Shaping a nanobody against a Fis family transcriptional regulator

The surface this nanobody covers has three parts: a helical face mixing hydrophobic and charged side chains, a loop leading into it, and a neighboring patch of strands. It belongs to a Fis family transcriptional regulator from Microbacteriaceae, possibly just one domain of that protein. Every structure and binding outcome here comes from computation, with nothing measured.

The target sequence: MRWDNLFDDLEGQWETARLAEERDQRAEEERVRVARTVVRDRLRALTASDQGRPLRLSLSDGTWVDIRAKVLGRDCLSGDLVVPGEASASREERACILPLASVHALAMDRDQIRTSLQPLSELPPERGIVDRIGLPFVLRDLCRRRARVELRLAGSVVGGTLDRVARDHVDVAVHEAGTPRRESAVLGYRLVPLVGIVLVRV

The starting nanobody: QVQLQESGGGLVQAGGSLRLSCAASAATSNILIWGWYRQAPGKERAAAAAADFDGNTFAADSVKGRFTISRDNAKNTVYLQMNSLKPEDTAVYYCAAVGRNALYKQYWGQGTQVTVSS

Residues are numbered sequentially along each chain, without an antibody numbering scheme. Substitutions are always in the binder, and each round is compared with the current lead, initially the starting nanobody.

Q: In round 1, do D54S, F58M, L103I and Y104Q give tighter, looser or unchanged binding?

A: Much looser, the prediction says. Binder D54 forms salt bridges with target R140 and R144, and binder Y104 hydrogen-bonds to target D141. Serine gives up the charge and glutamine the ring, but the variant cannot be placed reliably, and blame cannot be divided among the four.

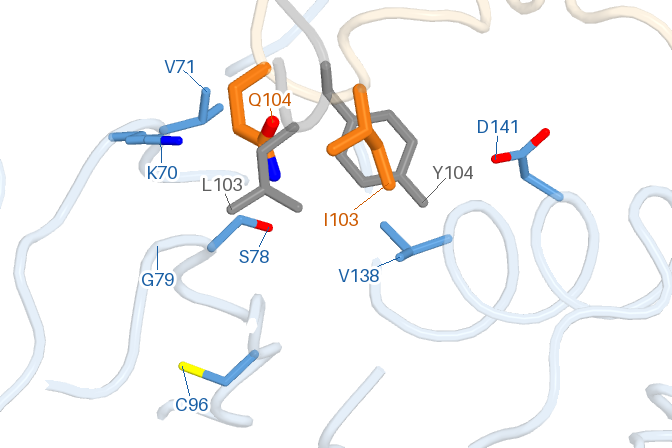
L103I and Y104Q near target S78, V138 and D141, with old side chains gray, new ones orange and target residues blue. Throughout, dashed lines are the polar contacts of just the one model drawn; the text follows the consensus of the predictions, so the two can differ.

Q: What affinity change is expected from L32Y in round 2?

A: A large predicted decrease. Binder L32, in CDR1, rests against target F137 and D141. With tyrosine no dependable binding mode emerges, perhaps because the site suits a compact hydrophobic side chain.

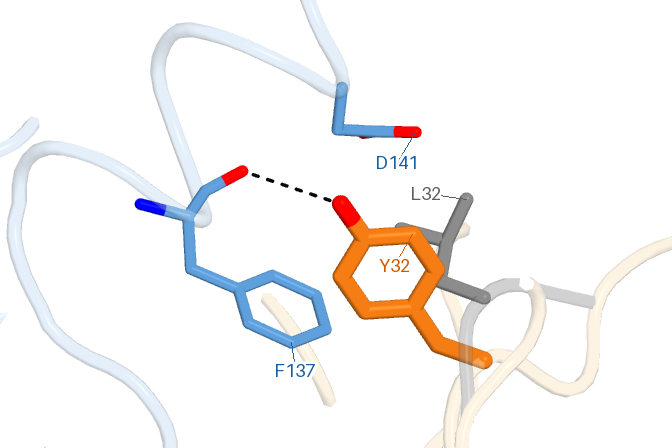
L32Y beside target F137 and D141.

Q: Is round 3, with I33M, R100D, L103D and Y104P, an improvement on the current lead?

A: No, it is predicted to be a long step backward. Binder R100 pairs with target D141, so aspartate would set acid against acid, while proline removes the hydroxyl of binder Y104. Either could hurt, though the variant's placement is too uncertain to tell.

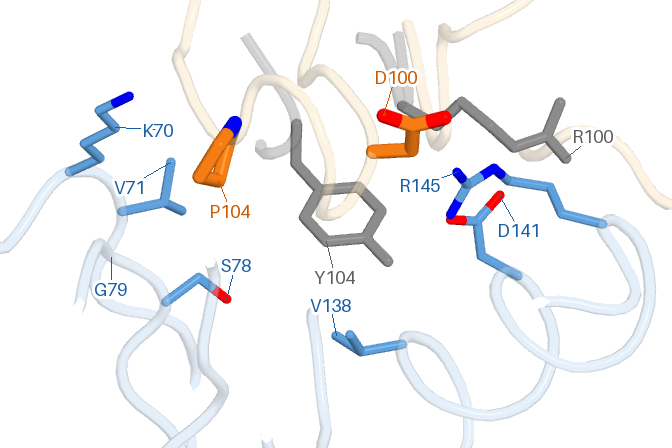
Y104P and R100D near target V138, D141 and R145.

Q: What does L32Q do to the strength of the complex in round 4?

A: It greatly weakens the modelled complex, leaving its arrangement unresolved. Glutamine is near leucine in size but polar. Taken with tyrosine, this suggests that target F137 favors a neighbor both modest in size and nonpolar.

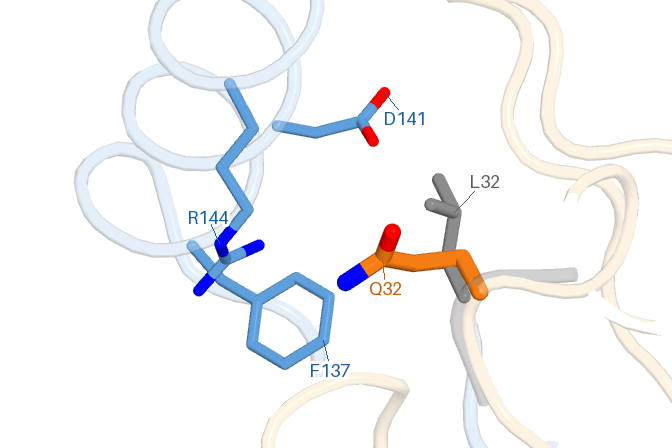
L32Q beside target F137, D141 and R144.

Q: Could L32I, I33S, G35L and R100K, in round 5, weaken the interaction?

A: Yes, severely, according to the prediction. L32I and R100K are conservative, but serine strips away the hydrophobic bulk that binder I33 lays against target I129, I133 and F137, and G35L adds bulk where there is no steady contact. No trustworthy structure separates these effects.

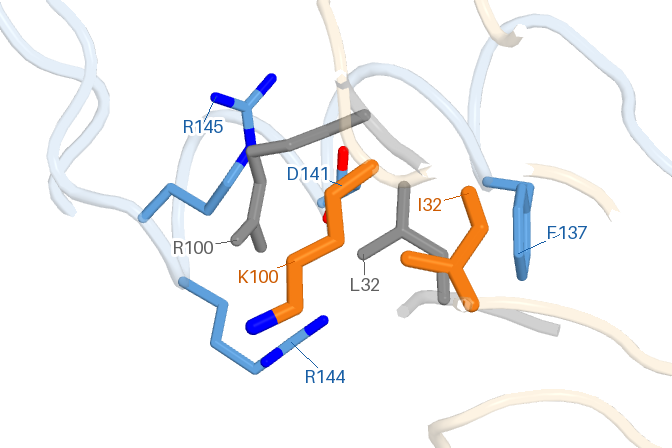
R100K and L32I near target F137, D141 and R145.

Q: What is the verdict on L103I alone in round 6?

A: Looser predicted binding. Binder L103, in CDR3, lies across target S78, G79 and A95, whereas isoleucine reaches only S78. Branching closer to the backbone may fit this strand patch less well.

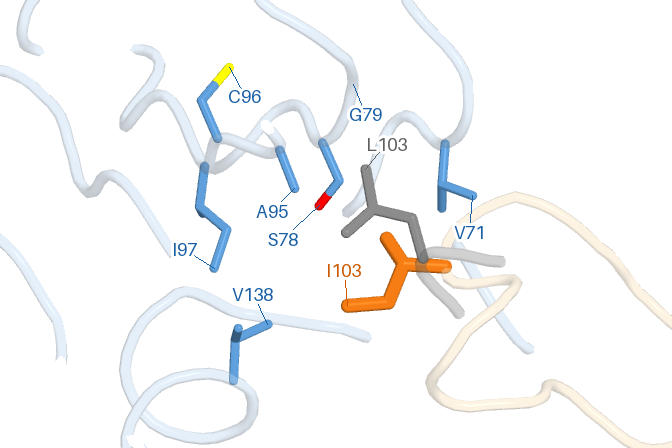
L103I against target S78, G79 and A95.

Q: How is affinity expected to change with R100F in round 7?

A: It is expected to fall. Binder R100 sits close to the like charge of target R145, yet also packs on it and bridges to target D141. Phenylalanine yields no settled complex, so the salt bridge is probably worth the nearby repulsion.

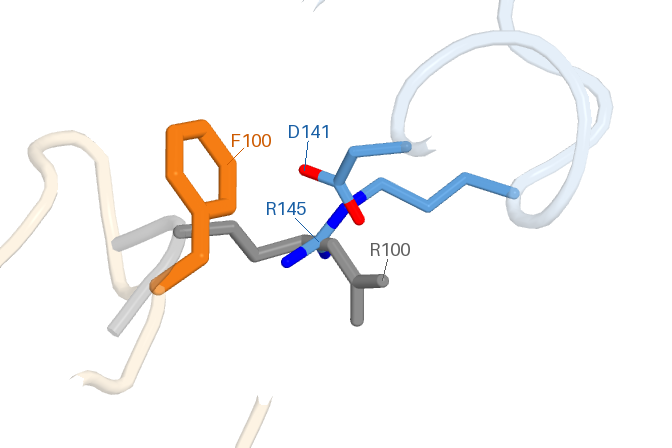
R100F beside target D141 and R145.

Q: Do F53G, F58R, V98I and R100L improve on the current lead in round 8?

A: No, predicted binding is far poorer. Glycine deletes the ring that binder F53 spreads over target F137, R140, D141 and R144, and leucine cannot form the salt bridge of binder R100. Both are plausible causes, unconfirmed because the variant docks ambiguously.

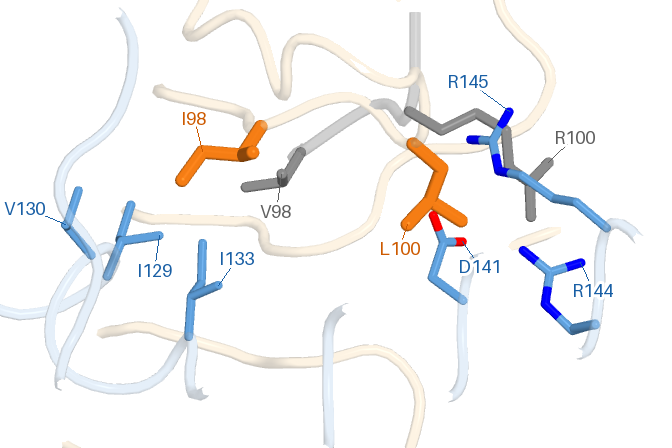
R100L and V98I near target I129, I133, D141 and R145.

Q: What do G35W, A96K and Q106I do to the complex in round 9?

A: They weaken it sharply in the prediction. Binder A96 grazes target I129, and binder Q106 leans on target V130. Tryptophan and lysine replace tiny residues and may crowd the interface, though no reliable geometry shows this.

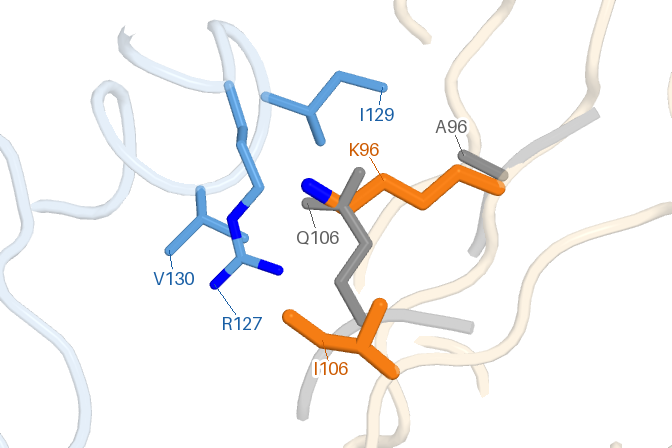
Q106I and A96K near target R127, I129 and V130, with the variant laid onto the earlier design's pose.

Q: Could F53R weaken the interaction in round 10?

A: Yes, it is predicted to. Arginine might pair with target D141, but it trades a ring that packs on target F137 for a positive charge near target R140 and R144. That mismatch may be why no clear binding mode appears.

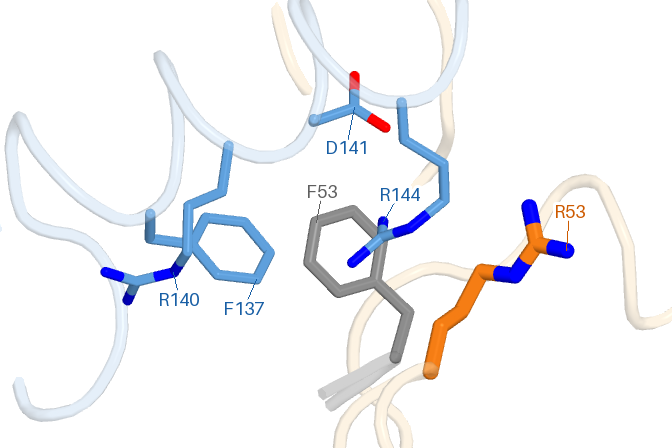
F53R among target F137, R140, D141 and R144.

Q: Does A102T make binding tighter, looser or the same in round 11?

A: Tighter, as modelled, so this variant becomes the current lead. Neither alanine nor threonine touches the target steadily, but binder Q106 gains a hydrogen bond to the backbone of target V130. The effect may be indirect, through the shape of CDR3.

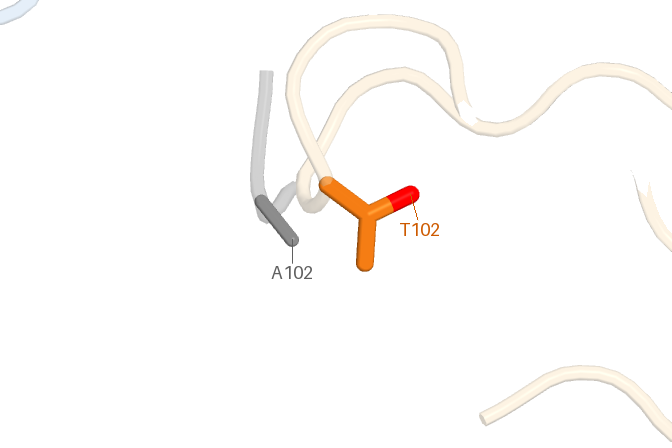
A102T, with no target residue close enough to be drawn.

Q: What affinity change should follow I33T, F53I, D54P and L103Y in round 12?

A: A steep computed decrease. Binder Y103 spreads over the strands and hydrogen-bonds to target D80. But binder T33 only brushes the target, I53 loses steady contact, and P54 forms no salt bridges. Losses on the helical face apparently outweigh the added strand contacts.

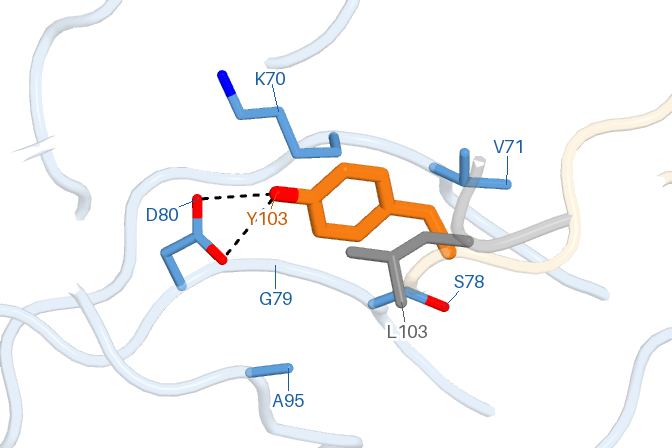
L103Y against target K70, V71, S78 and D80.

Q: Is round 13, with D54E, F58W, G99F and L103P, an improvement?

A: Yes, a large predicted improvement, and all four are carried forward. Binder W58 packs on target R132, which phenylalanine only skims. Binder P103 gives up a backbone hydrogen bond to target S78 but packs on S78 and D80. Binder E54 keeps the salt bridge to target R140 while losing the one to R144, and F99 makes no steady contact. Broader packing and a stiffer CDR3 may help, but no substitution earns the credit alone.

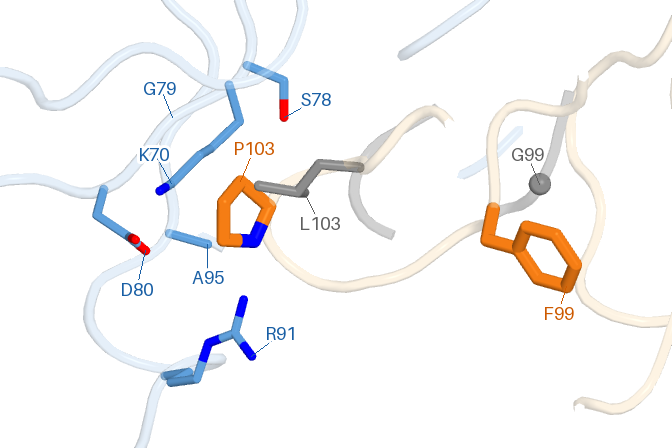
L103P and G99F near target K70, S78, D80 and A95.

Q: What do A50G, N101S and K105R do to the complex in round 14?

A: They strengthen it in the prediction and join the current lead. Binder G50 and S101 have no steady target contact, and R105 packs on target K70 despite their like charges. Elsewhere, binder W58 gains a hydrogen bond to the backbone of target G128, and binder W108 meets target P125. The benefit may come from closer seating on that loop.

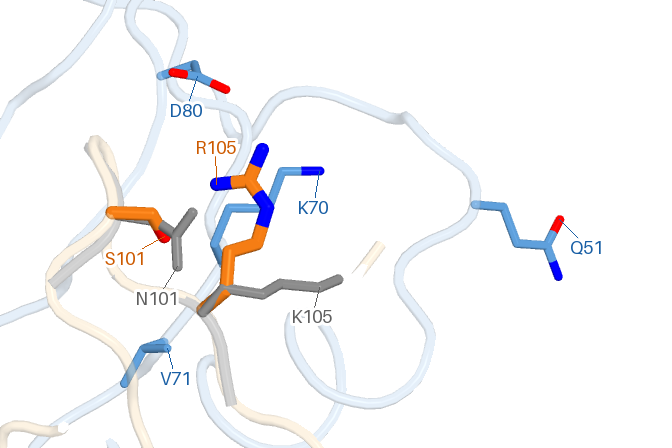
K105R and N101S near target K70, V71 and D80.

Q: Could E54D, W58F and P103L weaken the interaction in round 15?

A: Yes, weaker binding is predicted. These reversions recover the salt bridge to target R144 and the hydrogen bond to target S78. However, phenylalanine lacks the indole NH that can bond to target G128, and binder Y37 loses its hold on target P125 and R127. The loop contacts seem to count for more.

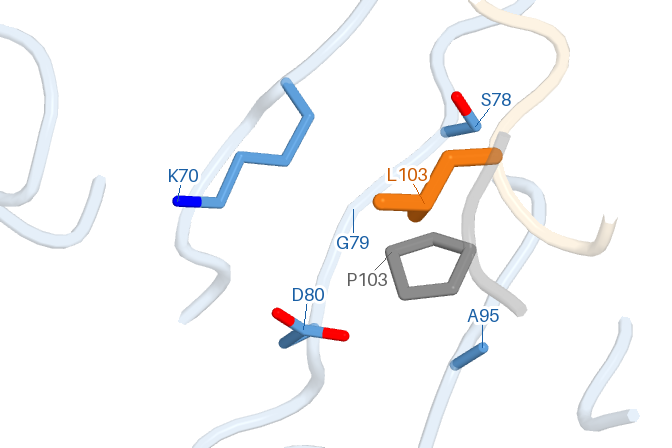
P103L against target K70, S78, G79 and D80.

Q: What is the verdict on I33E, F53G, P103F and Q106T in round 16?

A: Far looser modelled binding. Binder E33 gains a salt bridge to target R132 but leaves target I133, and G53 loses the ring's contacts. Binder F103 still covers the strands, and T106 packs on target I129. The nanobody shifts, and its Y37 again lets go of target P125 and R127. New polar contacts apparently cannot repay the lost packing.

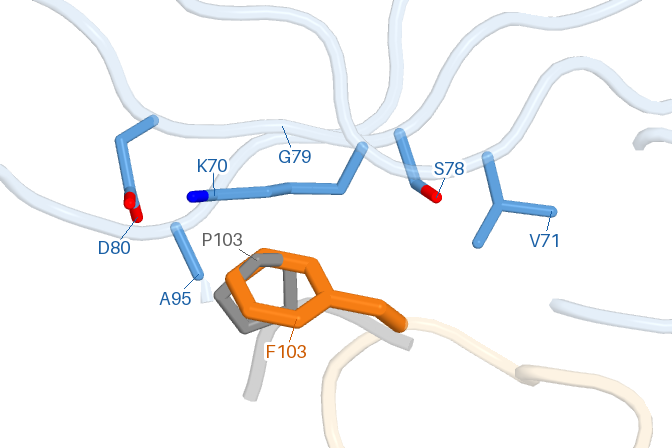
P103F against target K70, S78, G79 and D80.

The best design is therefore that of round 14, carrying A50G, D54E, F58W, G99F, N101S, A102T, L103P and K105R. It is predicted to bind far better than the start, through a confidently modelled interface.

Its sequence: QVQLQESGGGLVQAGGSLRLSCAASAATSNILIWGWYRQAPGKERAAAAGADFEGNTWAADSVKGRFTISRDNAKNTVYLQMNSLKPEDTAVYYCAAVFRSTPYRQYWGQGTQVTVSS

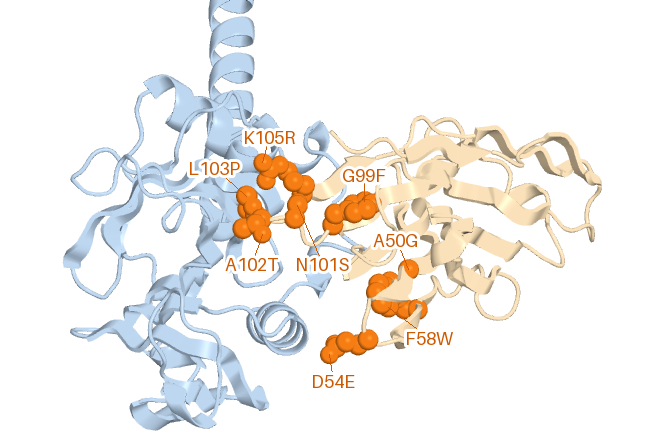
The whole final complex, with the target pale blue, the binder pale orange and side chains that differ from the start as orange spheres.

What does this target want from a binder? On the helical face, the predictions favor leucine at binder 32 and phenylalanine at 53 against target F137, and arginine at 100 paired with target D141. Single substitutions support all three. The best design also keeps hydrophobic I33 against target I129 and I133, an acid at 54 facing target R140, and Y104 bonded to target D141, though these were changed only in groups.

Along the target loop, the predictions favor binder Y37 and W58, aromatic side chains that can also hydrogen-bond to its backbone. Near the strands they favor threonine at binder 102 and, with its accompanying substitutions, proline at 103. They disfavor tyrosine or glutamine at 32, arginine at 53, phenylalanine at 100 and isoleucine at 103, as well as combinations that add a salt bridge while giving up the hold on the loop.